User: The target is the prevent-host-death protein from Bacteroidota.

Target sequence: MNFPLYIYYELLIRLSAIDSELGEYLSTSQNDEVCILKTTNGRLVVPTEILKRQFEAPDLISTAELTELAKAFEANYQQD

Starting nanobody, numbered sequentially along the chain: QVQLQESGGGLVQAGGSLRLSCAASGRTDSIKAMAWFRQTPGKEREFVAAIRLKDDKTLYADSVKGRLTISRGNAKNTVSLQMNVLKPDDTAVYYCAAVAETPRGLLLYWGQGTQVTVSS

Predicted starting complex, target first:
């Protein structure tokens, strides 16, 4: 299932707030376990449960969770 | 706690321009980024633009890039949205948002919204 587009942007602005350099949103693909957010600077792999938690209730992603997501960012992803 | 107040909305003819402002108050030292979203009745909320306060780095929705510009305002903890070449499809309530660091994590605070109406 896909979430409303604003949910992905809400995550991106939180990640930017902790100094991640993800670039601009391009597209999303997902399954029940992971969501791949493609951006101009690469791609971000997000557990689908994090997005579901954000969508279902006004909640907070902890700074620690955001930091771990940012570490998983694959900068300049082109096939490797 | 963070409070946000939008201003500058109103009625404008297609092709015209409008500048929105948002001022933050309260625990403003905790704010890391500010943003604009918009919503038309019966539709999902739409991201417009965001700015990181540390260095003014920006993020735009693809649909508004080139026409709408977010920037820091003249006053501390104020942001503006410059809206150019306005179209009827830009009609919406525009919401200011702030990303603030709290003991519980990064919380998104919202203003009450300001109406922008673009007439043909």

All structures here, and all verdicts on whether binding rises, falls or holds, are computed rather than measured.

Does the binder lose or gain affinity with A35->V?

Model: It is predicted to lose affinity. In CDR1, A35 only grazes target I13. Valine packs against it, but binder F37 and V99 lose their contacts with I13, suggesting that the added bulk disturbs its neighbors. The starting design remains the incumbent.

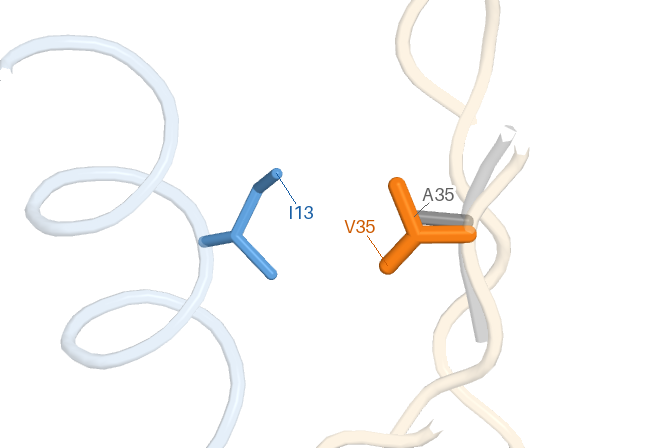
A35->V beside target I13, with the old side chain gray, the new one orange and target residues blue. Only one of the repeated predictions is pictured each time, with dashes for its possible hydrogen bonds; the description keeps to bonds found in a majority of the models.

User: Which way does R52->N/E101->S/L107->Y shift affinity?

Model: Downward, by prediction. In CDR2, N52 keeps the hydrogen bond to the target's S16 backbone but gives up arginine's salt bridge to E21. In CDR3, position 101 has no steady contact either way, and L106 stops packing on target R14. Binder Y107 reaches target D59 and binder D55 bonds to target S20, apparently too little compensation.

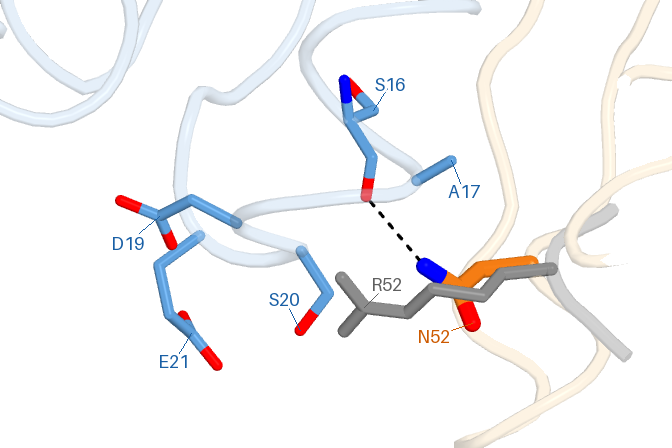
R52->N with target S16, A17, D19, S20 and E21.

User: Before I order K54->L/K57->V/R104->F, does it hurt binding?

Model: Yes, predicted binding suffers badly. The CDR2 lysines K54 and K57 form salt bridges with target D19 and E21, respectively, while their hydrophobic replacements find no lasting contact. Neither does F104 in CDR3, where arginine only brushes the target. Losing charge pairing with this acidic loop is the likeliest cause.

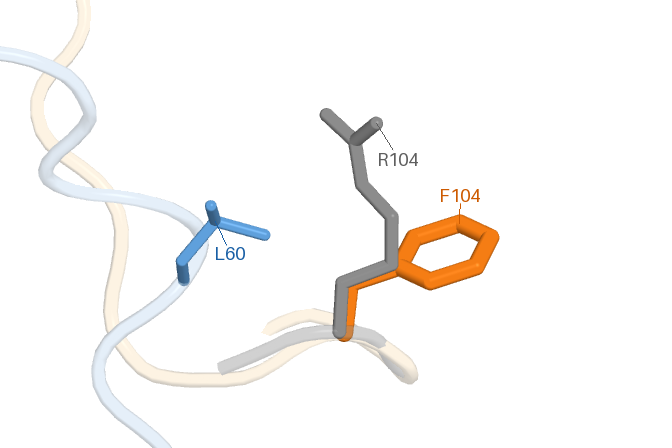
R104->F near target L60.

User: Does L59->Y/R104->K/L106->I lose or gain against the incumbent?

Model: It loses predicted affinity. Binder position 59, in CDR2, trades packing on target E24 for a hydrogen bond to S16. Binder K104 stays peripheral, and I106 keeps leucine's contacts with target R14, I18 and L66. The contacts do not clearly explain the loss.

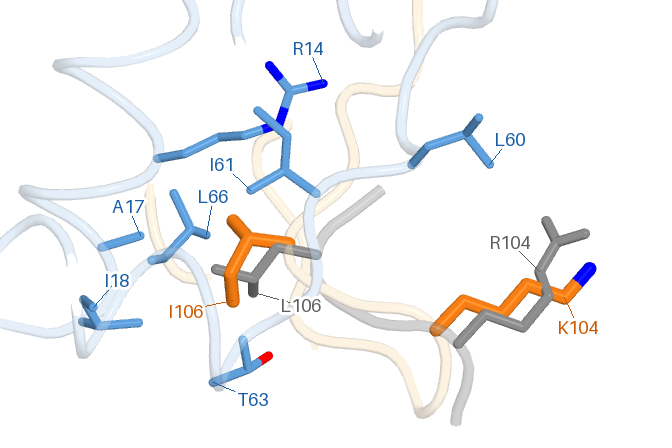
L106->I and R104->K among target residues including R14, I18 and L66.

User: Predict the direction for K54->Y/L59->V/R104->D.

Model: Sharply downward is the expectation. No reliable bound structure emerges, so the new contacts are unknown. Tyrosine cannot reproduce binder K54's salt bridge to target D19, which may contribute.

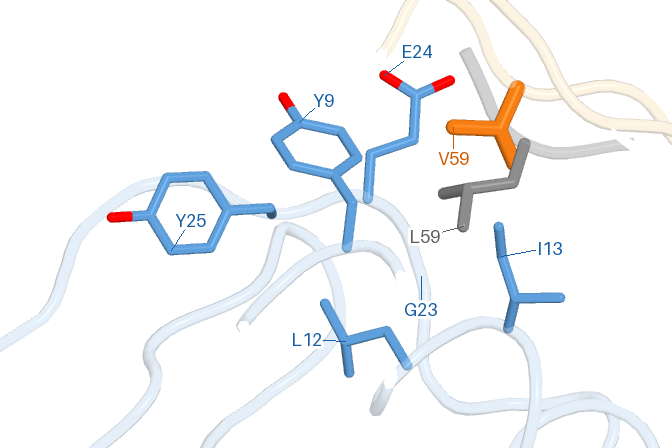
L59->V with target residues including Y9, I13 and E24.

User: Would G105->L/L106->A/L107->Y hurt binding?

Model: Yes, modelled binding suffers. Binder L106 nestles against target R14, I18 and L66, with a backbone hydrogen bond to R14, whereas alanine only skims that patch. Binder L105 remains marginal, and Y107 meets target D59. The loss probably reflects the shrunken side chain at 106.

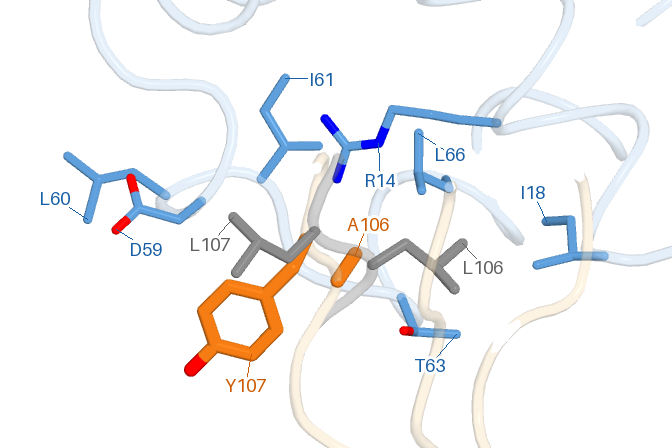
L106->A and L107->Y with target residues including R14, I18, D59 and L66.

User: Is T102->D a gain or a loss?

Model: Neither; predicted affinity is about the same. This CDR3 position has no steady target contact as threonine or aspartate, which may be why the charge is tolerated. The starting design is still the incumbent.

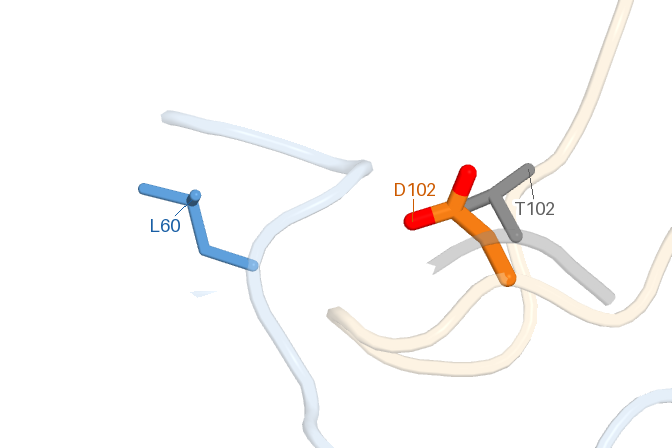
T102->D with target L60.

User: Where does K54->R/G105->Q/L106->M move affinity?

Model: Upward, by prediction, and this design becomes the incumbent. Binder R54 forms salt bridges with target E21 as well as D19, plausibly because its broad guanidinium group can span the carboxylates. Binder M106 keeps leucine's contacts and adds target A17, which binder V99 now also meets.

Binder Q105 packs on target D59 and hydrogen-bonds to its backbone, while the binder backbone at 104 and 105 bonds to target T63. This design alone cannot apportion the credit.

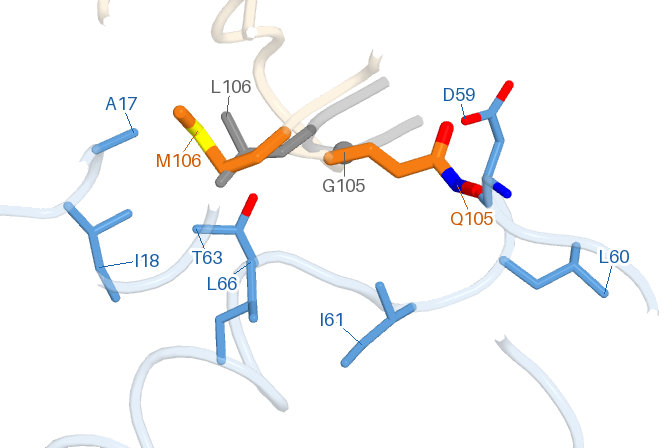
L106->M and G105->Q with target residues including A17, I18, D59 and T63.

User: Before R54->K/L59->G/L108->R goes on the order sheet, does it hurt binding?

Model: Yes, severely in the prediction, with no dependable pose. Glycine removes the binder side chain resting on target Y9 and E24. In CDR3, L108 lies against target E10, and arginine there might be repelled by nearby target R14. Lysine at binder position 54 is compatible with the starting pose, so that reversion alone seems an unlikely explanation.

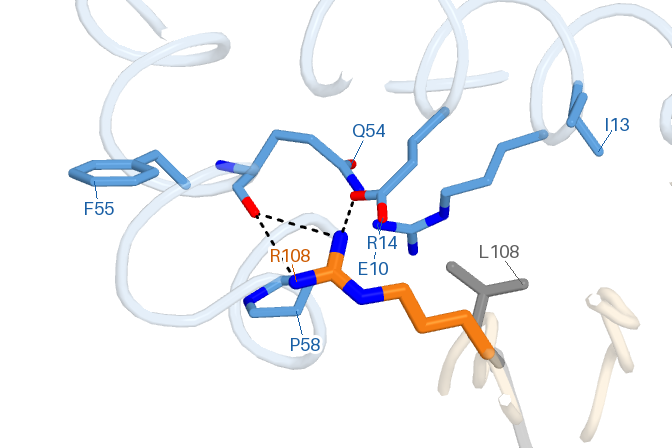
L108->R with target residues including E10, I13 and R14.

User: Does R54->N/L59->W/Q105->N lose or gain affinity?

Model: It is computed to lose. Binder N54 drops the salt bridges to target D19 and E21, and binder R52 also lets go of D19. Binder W59 packs on target S16 and E24, while N105 preserves the hydrogen bonds to target D59 and T63. Weaker charge pairing is the leading suspect.

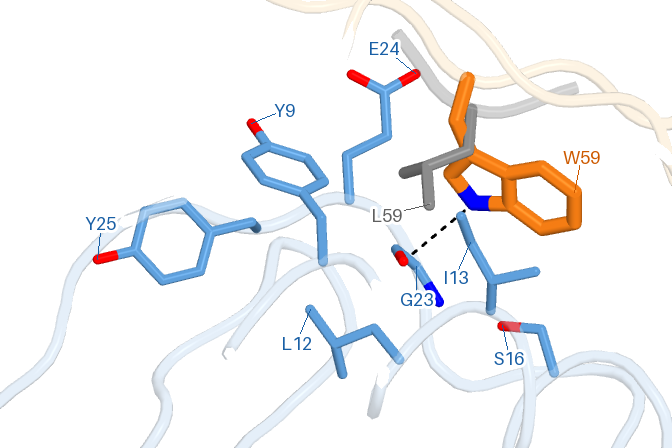
L59->W with target residues including Y9, S16 and E24.

User: Predict which way A33->V shifts affinity.

Model: Upward; affinity is expected to rise. In CDR1, A33 has no steady target contact, while valine reaches S16 and A17 on the target helix. Its extra methyl groups seem to fill spare room without displacing other contacts. V33 joins R54, Q105 and M106 in the incumbent.

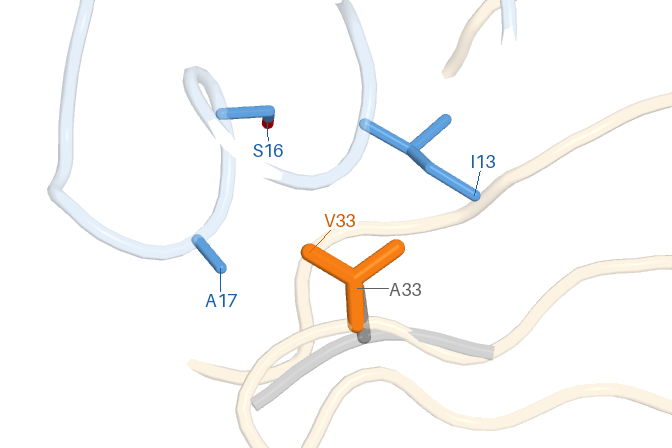
A33->V beside target I13, S16 and A17.

User: Does A35->L/R54->Q/V99->Y harm binding?

Model: Yes, predicted binding falls steeply, and the binder sits differently. In CDR3, V99 packs on target I13, R14 and A17, whereas tyrosine meets Y9 and I13. Binder Q54 leaves the acidic loop, and L35 merely grazes target I13. Crowding and lost charge could both drive the rearrangement.

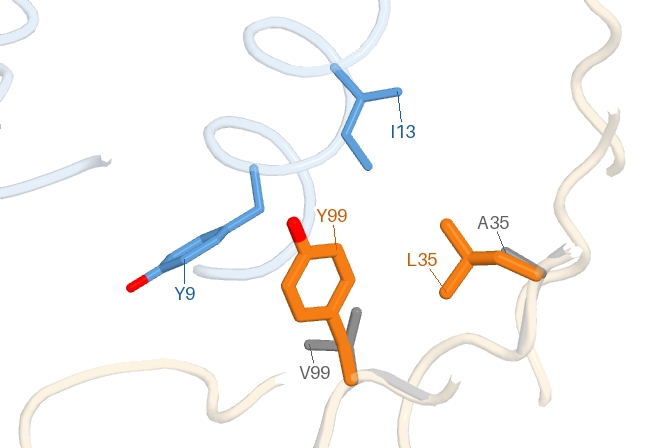
V99->Y and A35->L with target Y9 and I13, the old binder laid onto the new pose.

User: Does V99->W alone gain or lose?

Model: It loses a great deal of predicted affinity. Tryptophan still meets target I13 and R14, but no longer A17. Some contacts appear elsewhere, yet binder V33, F37 and M106 lose target S16, I13 and I18, respectively. The large ring appears to disrupt a close fit against the helix.

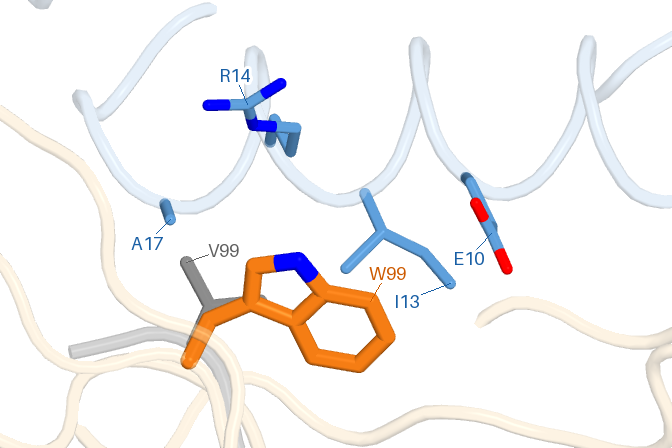
V99->W with target E10, I13, R14 and A17.

User: In which direction does Q105->G take affinity?

Model: Neither; computed affinity is essentially unchanged. Glycine gives up the hydrogen bonds to target D59 and T63, and binder R104 loses its bonds to T63. These apparently add little, pointing to R54, M106 or both as the source of the earlier joint gain. The incumbent keeps Q105.

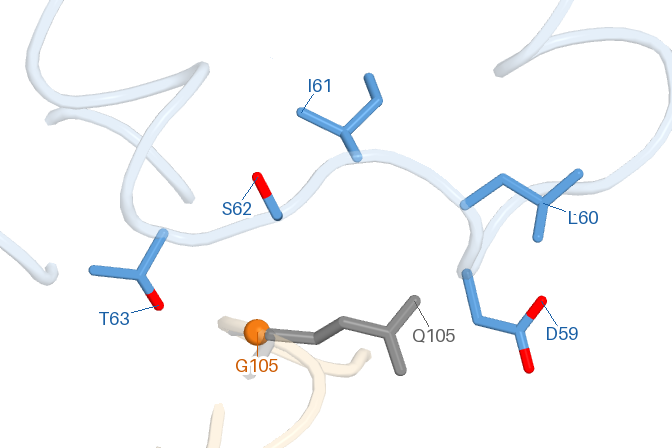
Q105->G with target D59, L60, I61, S62 and T63.

User: If I order R54->Y, does binding suffer?

Model: Yes, the predicted loss is large. Tyrosine makes no steady contact where arginine pairs with target D19 and E21. Binder R52 also loses its bridge to D19, and binder V33 and L59 slip off target S16 and Y9, respectively. R54 may therefore help seat its neighbors too.

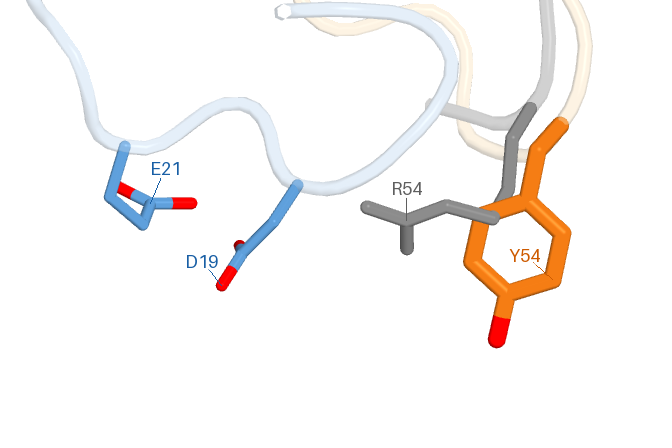
R54->Y with target D19 and E21.

User: Does R54->Q lose or gain relative to the incumbent?

Model: It is predicted to lose heavily, and no trustworthy pose is available to inspect. Glutamine is long and polar but neutral, which suggests that hydrogen bonding cannot replace positive charge opposite target D19 and E21.

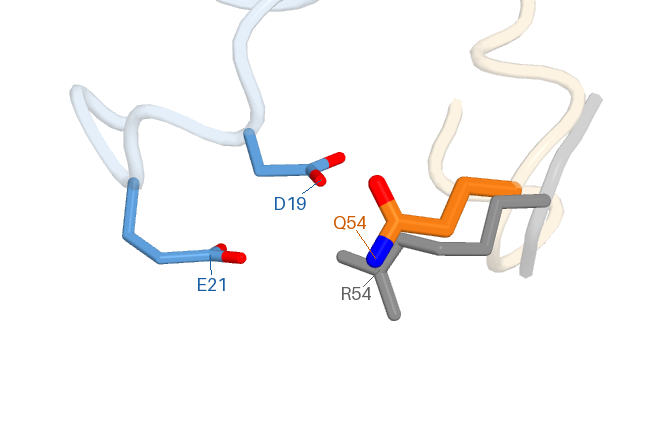
R54->Q with target D19 and E21, the variant laid onto the earlier design's pose.

User: Predict the shift for V33->K/R52->K/R54->Y.

Model: Far downward in modelled affinity, again without a reliable placement. Binder R54->Y is very damaging by itself, so the separate effects of lysine at 33 and 52 cannot be read from this design.

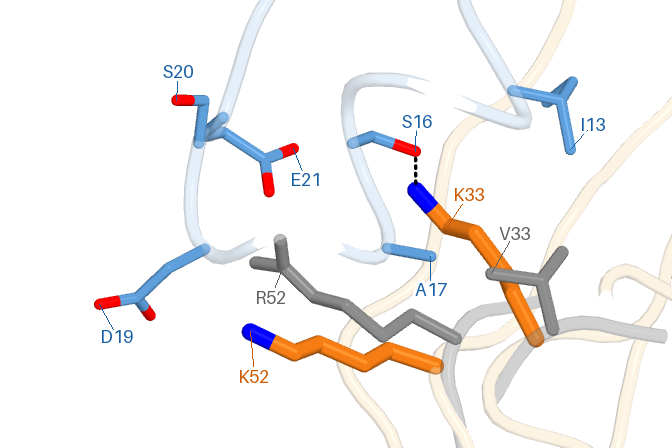
R52->K and V33->K with target I13, S16, A17, D19, S20 and E21.

User: Which design is best overall?

Model: The one carrying A33->V/K54->R/G105->Q/L106->M. It is predicted to bind far better than the start, with a confidently modelled interface.

Final sequence: QVQLQESGGGLVQAGGSLRLSCAASGRTDSIKVMAWFRQTPGKEREFVAAIRLRDDKTLYADSVKGRLTISRGNAKNTVSLQMNVLKPDDTAVYYCAAVAETPRQMLLYWGQGTQVTVSS

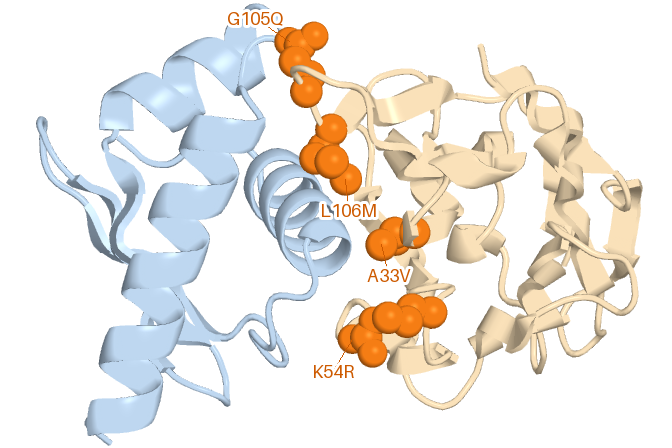
The final complex, with the target pale blue, the binder pale orange and side chains that differ from the start as orange spheres.

User: What does this target want from a binder?

Model: The predictions favor positive charge facing target D19 and E21. The clearest case is arginine at binder position 54. R52 and K57 pair with the same loop, though they are only altered alongside other substitutions.

Against the target helix around I13 and A17, they favor compact hydrophobic binder residues: valine at 33 and 99, and alanine at 35. Binder position 106 appears to suit methionine or leucine, reaching target R14, I18 and L66. Framework F37, R45 and F47 also contact the helix, but are untested. Leucine is the cautious choice at binder position 59, since every replacement comes within a losing combination.

Binder position 102 tolerates aspartate, and 105 tolerates glycine. The predictions argue chiefly against a neutral residue at 54 and extra bulk at 35 or 99, and more tentatively against shortening the side chain at 106.